# Reading a minibinder interface on an ArsR-type protein

The target is an HTH arsR-type domain-containing protein from Enterobacterales, and the sequence shown may be just one domain of it. The binding site combines a helical stretch near its N-terminus with another at its C-terminus.

Target sequence: MHDLSDEFQRANEAQFFLKSISNPSRLLILCALMKTPGLSNSEIATLCGLSVSSTSQYLVKMIDIGILERKKTGKEAHYSIKDERVIEVLTILKKIF

Starting design, a 70-residue minibinder: SSPEEQQGRASLAFLRAIFSLAAQRDERLAAAGSEEERERIKAEFSRRGSRAFETYESIMAFLEELEAAQ

Backbone model:
Amino acid sequence: MHDLSDEFQRANEAQFFLKSISNPSRLLILCALMKTPGLSNSEIATLCGLSVSSTSQYLVKMIDIGILERKKTGKEAHYSIKDERVIEVLTILKKIF
Amino acid sequence: SSPEEQQGRASLAFLRAIFSLAAQRDERLAAAGSEEERERIKAEFSRRGSRAFETYESIMAFLEELEAAQ
């Protein structure tokens, strides 16, 4: 029975991940952080061509769902990819597409 | 099975297909003897990846239509 439960969990995670990166702005943010971990909101906004407000909204959501982590050092928060599987999948997708 | 379960299965199948294609691509590139052959291999696997994605999208669109027909 554990094999069937394991399959449902993996299917759930796959769908959750694909939904999370279906948004072009989220994908741009993830690619920027894959190249340079530890960027601030304003740096991400500049690199991705987004407003600081929109960037903040995407960052909050991606932290809430466990994709990103945030670390405050000094006056600004800095963001990195938390889930290593995100990096692996994005690397594979970039290789094929 | 529920629509959510079917969407999850389609998503998992797509990711597994893409990972499998990437492994096959790497194996083919390792055996290639020229840059011309490498470019053909890259193009082949890009097309196969696109077809896998189209299949995934068709399944997801079909599942959405089934829900909308309630």

On the target, the first stretch runs from Glu7 to Leu18, and the second from Glu88 to Ile96, followed by the loop residue Phe97. The binder meets them mainly with its first helix. Every substitution below is in the binder, and each variant is made from the best design so far and compared with it. All structures and binding outcomes here are computer predictions, not measurements.

## The binder's first helix

Q: What does A22Y, late in the first helix, do to the starting design?

A: It is predicted to diminish binding sharply. Binder Ala22 rests against target Ile92 and Ile96, whereas with tyrosine the model cannot place the binder reliably. The likely reason is that a methyl group fits this close approach and an aromatic ring does not.

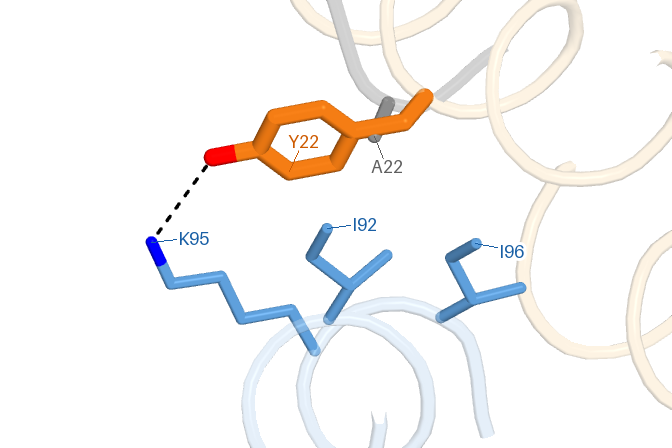
A22Y beside target Ile92, Lys95 and Ile96, with the old side chain gray, the new one orange and the target's residues blue. Here and below, any dashes link polar atoms that lie close in one sampled model; the text goes by what most predictions agree on, which may be fewer bonds.

Q: How do G8N, F14P and L15A fare together?

A: The variant is far less likely to bind, by the model, and has no dependable docking. Originally, binder Gly8 grazes target Ala11 and Gln15, Phe14 contacts target Leu18, and Leu15 covers target Ala14 and Leu18. Proline tends to disrupt a helix and alanine gives up nonpolar surface, but the substitutions cannot be judged separately.

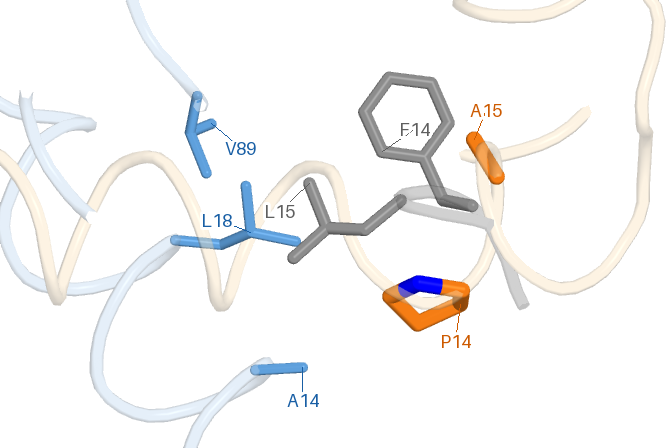
L15A and F14P, overlaid on the earlier pose, with target Ala14, Leu18 and Val89.

## Around target Phe97 and Phe8

Q: What about S50H, in the second helix?

A: This substitution is computed to be favorable. Binder Ser50 only brushes target Phe97, while histidine settles against it. The larger, flat imidazole plausibly covers aromatic surface that serine cannot reach. S50H is carried forward.

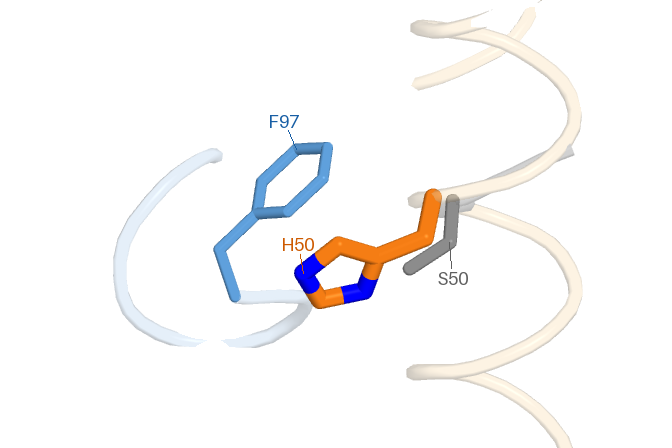
S50H next to target Phe97.

Q: And R9F, near the start of the first helix?

A: The variant is predicted to bind more tightly. Binder Arg9 makes only glancing contact with target Ala11, but phenylalanine lies against target Glu7, Phe8 and Ala11. A rigid, nonpolar ring seems to suit this patch better than a flexible, charged chain. The best design so far now carries S50H and R9F.

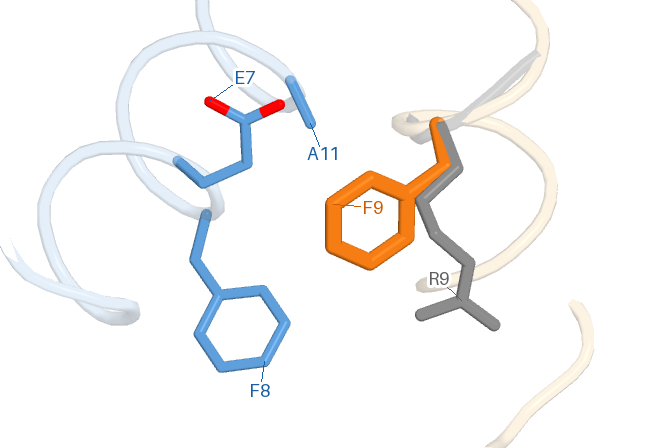
R9F with target Glu7, Phe8 and Ala11.

## The face along target Ile92 and Ile96

Q: Does it matter if an isoleucine becomes its isomer, as in I18L?

A: Yes, the variant underperforms in silico. Binder Ile18 contacts target Ile96 and Phe97, and leucine keeps only Phe97. Binder Phe14 also loses target Phe97, and Ala22 loses target Ile96. Since the two side chains have similar size and greasiness, the position of the branch probably matters. Ile18 stays.

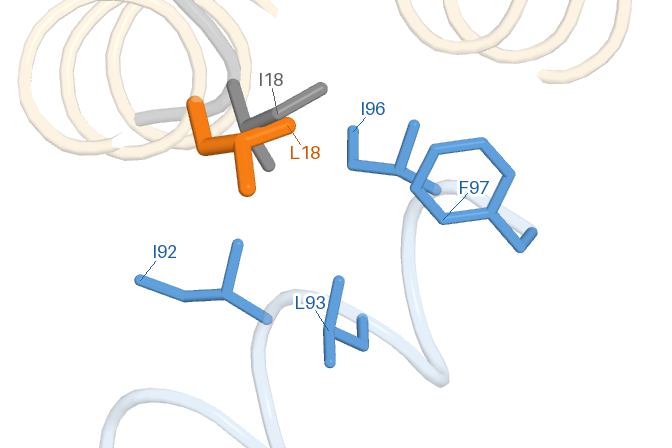
I18L among target Ile92, Leu93, Ile96 and Phe97.

Q: What follows from L21R, about a helical turn further along?

A: Predicted binding falls steeply. Binder Leu21 only skims target Ile96, yet the arginine variant yields no trustworthy complex. So light a contact does not explain the result, although a charge may be poorly tolerated beside this nonpolar surface.

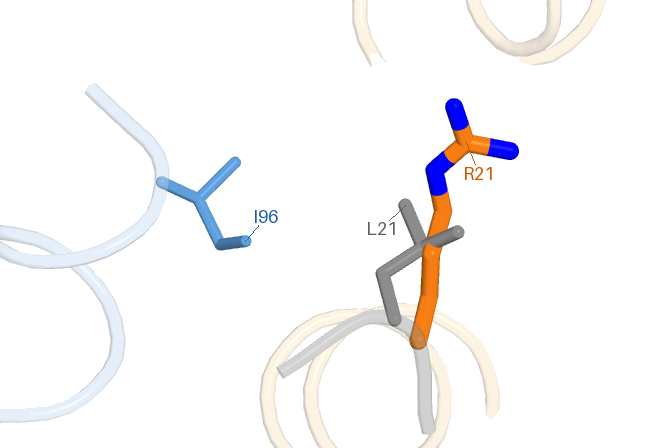
L21R, overlaid on the earlier pose, near target Ile96.

Q: How does the combination of I18Y, A22V and S46A compare?

A: It is computed to be highly unfavorable, with no reliable binding arrangement. Binder Ile18 and Ala22, which together cover target Ile92, Ile96 and Phe97, both grow. In the second helix, Ser46 gives up the hydroxyl that hydrogen-bonds to the backbone of target Ile96. Crowding, the missing bond or both could be responsible.

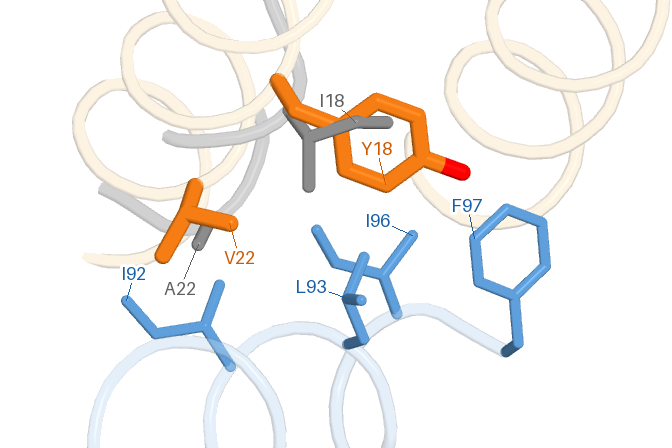
I18Y and A22V with target Ile92, Leu93, Ile96 and Phe97.

## Across both binder helices

Q: What happens with Q7M, G8A and F53L?

A: Together they are predicted to boost binding. Binder Gln7 trades its hydrogen bond to target Gln15 for a faint methionine contact. Where Gly8 only grazed target Ala11 and Gln15, alanine nestles against Ala11 and Asn12. In the second helix, Leu53 contacts target Phe97, as Phe53 did.

Alanine adds a methyl group and favors helix formation more than glycine, which may help, but no substitution can take the credit alone. All three join S50H and R9F in the best design so far.

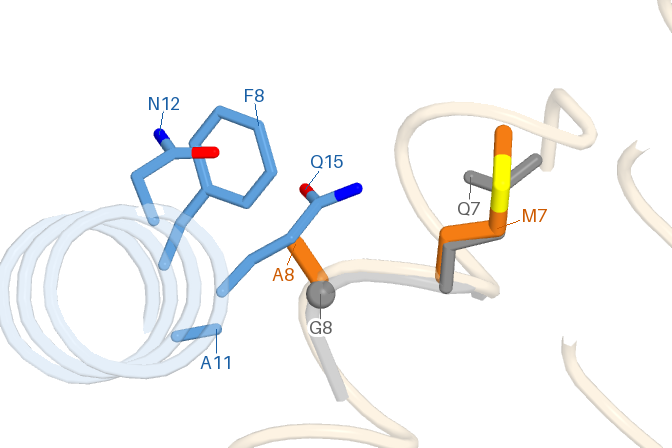
G8A and Q7M with target Phe8, Ala11, Asn12 and Gln15.

Q: What is the effect of I59T, further along the second helix?

A: Predicted binding is essentially unchanged. Neither isoleucine nor threonine keeps a steady contact with the target, which may be why the added polarity matters little. Binder Phe14 loses its contact with target Phe97, at no evident cost. The substitution is not kept.

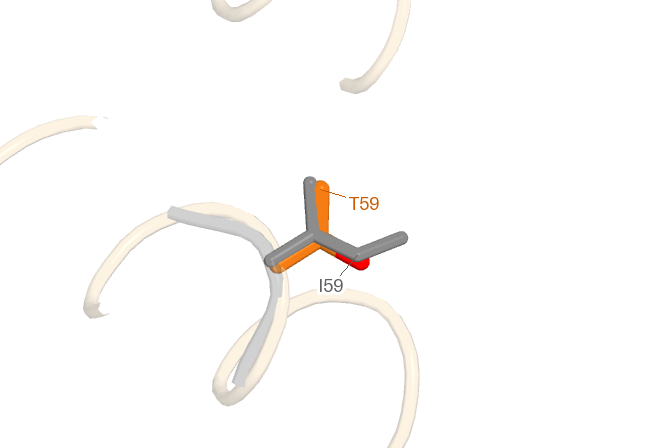
I59T, with no target residue close enough to be drawn.

## The middle and far end of the first helix

Q: What does a larger nonpolar residue do in L15W?

A: The variant is predicted to bind much more weakly, and its position on the target becomes uncertain. Binder Leu15 sits against target Ala14 and Leu18. Tryptophan is also hydrophobic, but its broad double ring probably exceeds the room available.

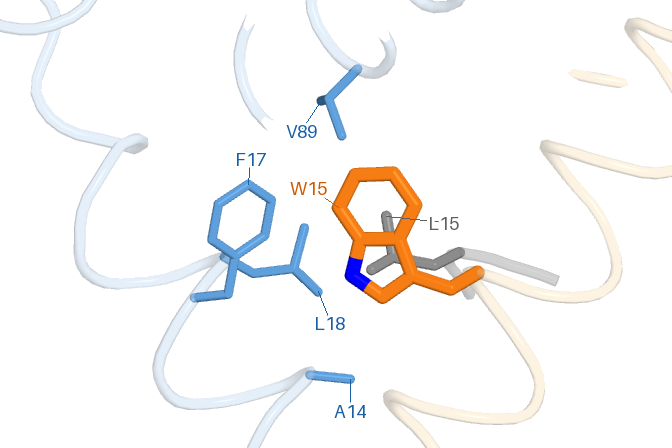
L15W with target Ala14, Phe17, Leu18 and Val89.

Q: And the same residue a turn away, in I18W?

A: This variant underperforms badly in silico. The contacts of binder Ile18 with target Ile96 and Phe97 give way to a complex the model cannot resolve. As with leucine, hydrophobicity alone appears insufficient, and tryptophan adds bulk to the change of shape.

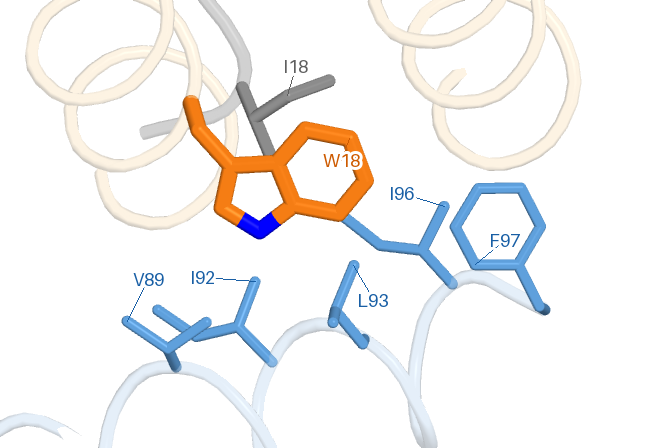
I18W among target Val89, Ile92, Leu93, Ile96 and Phe97.

Q: What comes of combining F19R, A23G and F45I?

A: The combination is less likely to bind, by the model. Binder Phe19 lies across target Glu88, Val89 and Ile92. Arginine forms a salt bridge with Glu88 and retains Ile92, but loses Val89. Position 23 has no steady target contact as either alanine or glycine, and Ile45 meets target Ile96 more fully than Phe45 did.

The surroundings shift too. Binder Ile18 gains target Ile92 and Leu93, and Arg25 gains firmer contact with target Lys95. Meanwhile, binder Phe14 and Ile18 lose target Phe97, and Ala22 loses target Ile96. The gains, salt bridge included, apparently fail to offset the losses or glycine's weakening of the helix, though no single cause is isolated. None of these substitutions is kept.

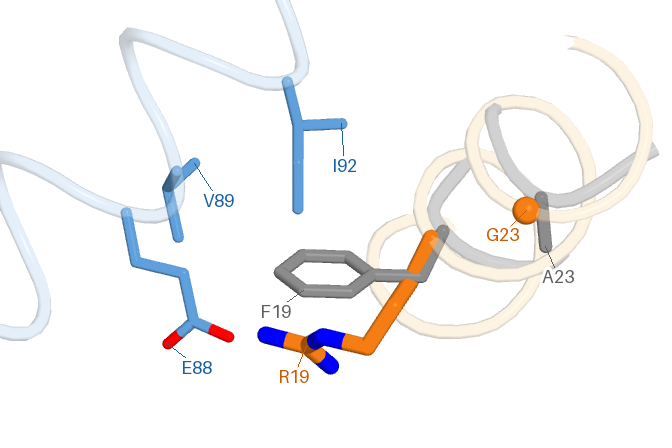
F19R and A23G with target Glu88, Val89 and Ile92.

Q: What does a positive charge do in I18R?

A: It is computed to be strongly unfavorable, leaving no credible bound structure. Binder Ile18 faces target Ile96 and Phe97, whose side chains offer no counter-charge. Arginine would probably have to shed water without compensation, besides losing isoleucine's fit.

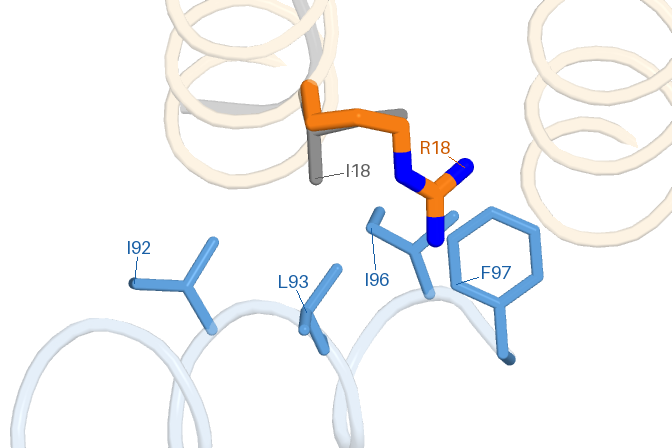
I18R, overlaid on the earlier pose, with target Ile92, Leu93, Ile96 and Phe97.

Q: How does the slimmer lysine of I18K fare?

A: It too is far less likely to bind, by the model, and finds no settled placement. Lysine has a hydrocarbon stem, but it still brings a charge toward target Ile96 and Phe97. The variants at binder position 18 point to a need for both nonpolar character and isoleucine's compact shape.

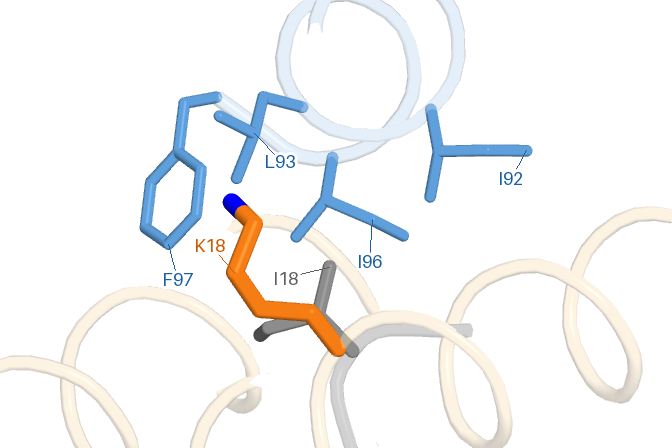
I18K, overlaid on the earlier pose, with target Ile92, Leu93, Ile96 and Phe97.

Q: What about R25Y, toward the end of the first helix?

A: It is predicted to diminish binding greatly. Binder Arg25 only brushes target Lys95 and Ile96 in the best design so far, and tyrosine contacts both more closely. However, binder Ile18 and Ala22 lose target Ile96, and Phe14 loses target Phe97. The ring may gain its place at the edge by displacing more central contacts.

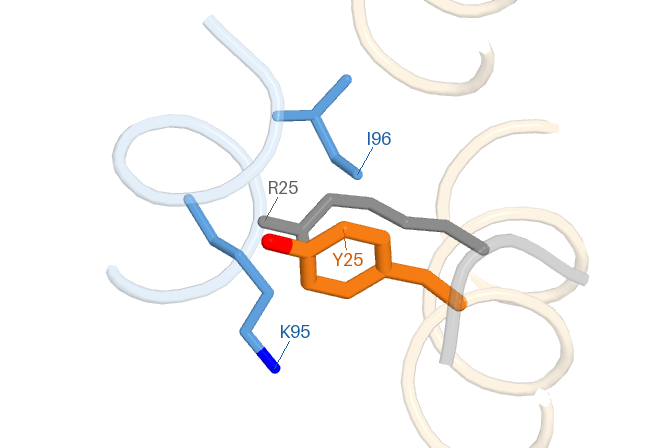
R25Y beside target Lys95 and Ile96.

Q: How does L15R compare with the best design so far?

A: Its predicted binding is much weaker, and the model reaches no firm docking. Arginine puts a long, charged chain where binder Leu15 meets the nonpolar target residues Ala14 and Leu18. Taken with the tryptophan variant, and less directly the one containing alanine, this suggests a site suited to a medium-sized aliphatic residue.

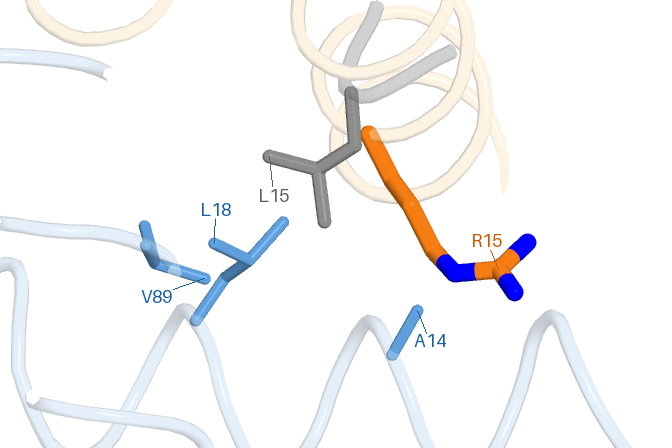
L15R with target Ala14, Leu18 and Val89.

Q: What does a flexible, nonpolar chain do in A22M?

A: The variant underperforms by a wide margin in silico, with no convincing complex. Methionine can bend, yet it apparently cannot fit where binder Ala22 meets target Ile92 and Ile96. Limited space would also account for the tyrosine result and is consistent with the combination containing valine.

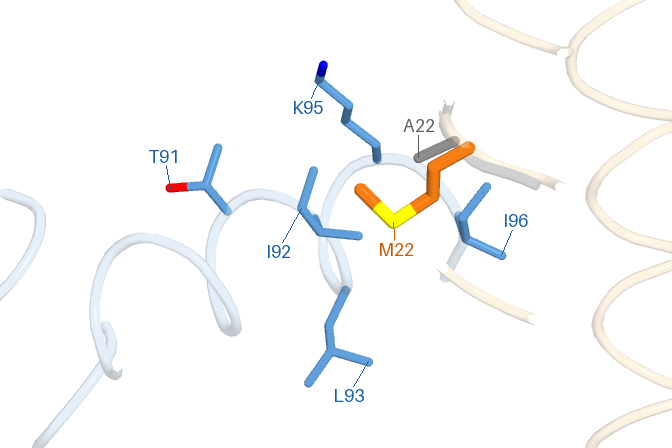
A22M, overlaid on the earlier pose, with target Thr91, Ile92, Leu93, Lys95 and Ile96.

## The face along target Ala11 and Ala14

Q: What results from L12R, F14Y and I18Y together?

A: The set is computed to be very unfavorable, and the binder has no well-defined place on the target. Beforehand, binder Leu12 contacts target Glu7, Arg10, Ala11 and Ala14, Phe14 bridges target Leu18 and Phe97, and Ile18 meets target Ile96 and Phe97. All become more polar. Given its record of sensitivity, position 18 alone might explain the outcome, so L12R and F14Y cannot be judged individually.

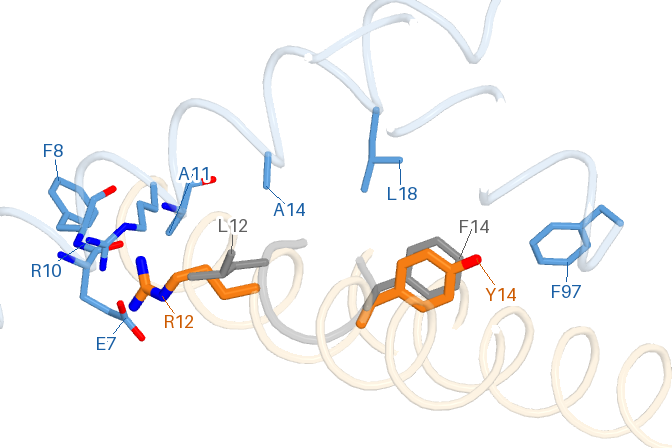
L12R and F14Y, overlaid on the earlier pose, with target Glu7, Arg10, Ala11, Ala14, Leu18 and Phe97.

Q: What does a negative charge do in A8D?

A: The variant is predicted to bind far more weakly. Aspartate still contacts target Ala11 and Asn12, as binder Ala8 does. Elsewhere, binder Glu5 loses target Phe8, Phe14 loses target Phe97, and Ile18 loses target Ile96. A carboxylate in this close space, together with aspartate's poor helix propensity, may unsettle the helix well beyond the substitution. Ala8 stays.

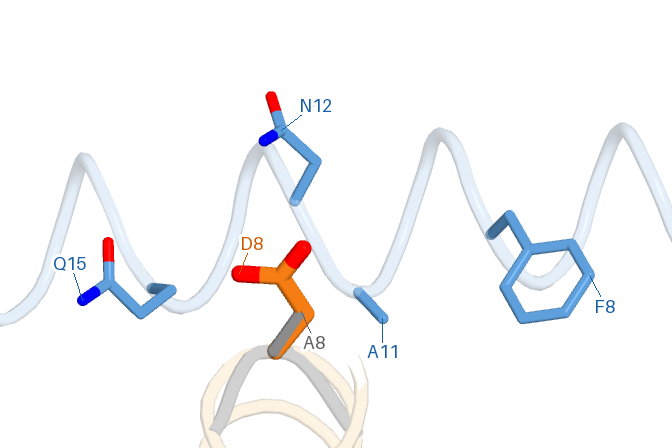
A8D with target Phe8, Ala11, Asn12 and Gln15.

## The complex as a whole

The best design overall carries Q7M, G8A, R9F, S50H and F53L. It far outperforms the starting design in silico, and its interface is modelled with confidence.

Final design: SSPEEQMAFASLAFLRAIFSLAAQRDERLAAAGSEEERERIKAEFSRRGHRALETYESIMAFLEELEAAQ

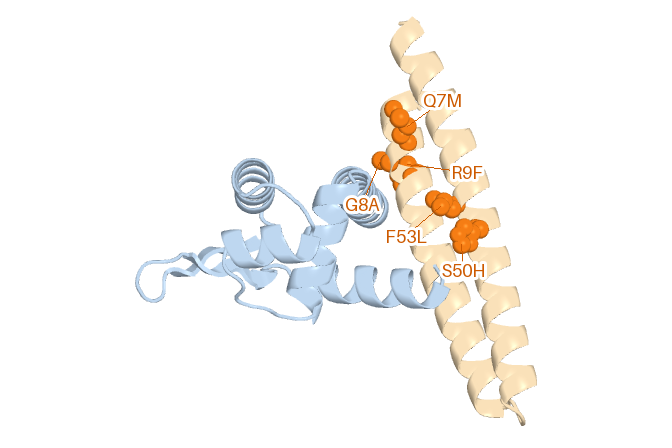
The final complex, with the target pale blue, the binder pale orange and the side chains that differ from the start as orange spheres.

Against the target's N-terminal stretch, the predictions favor an aromatic residue at binder position 9, beside target Phe8, and a medium aliphatic one at 15, against target Ala14 and Leu18. Alanine is favored over aspartate at position 8. Binder Ser11, Leu12, Phe14 and Tyr56 extend this surface, though none is tested alone.

At the target's C-terminus, the predictions favor isoleucine at binder position 18, a side chain as small as alanine at 22, and histidine over serine at 50, with Leu53 also meeting target Phe97. Binder Phe19 covers target Val89 and Ile92. Salt bridges from binder Arg16 to target Glu7, and from binder Asp26 to target Lys95, flank the interface, but their worth is untested.

The predictions argue against charge at binder positions 8, 15, 18 and 21, extra bulk at 15, 18 and 22, and tyrosine at 25. They favor a closely fitted, mostly nonpolar helical face, with new contacts added only where the central ones with target Ile96 and Phe97 survive.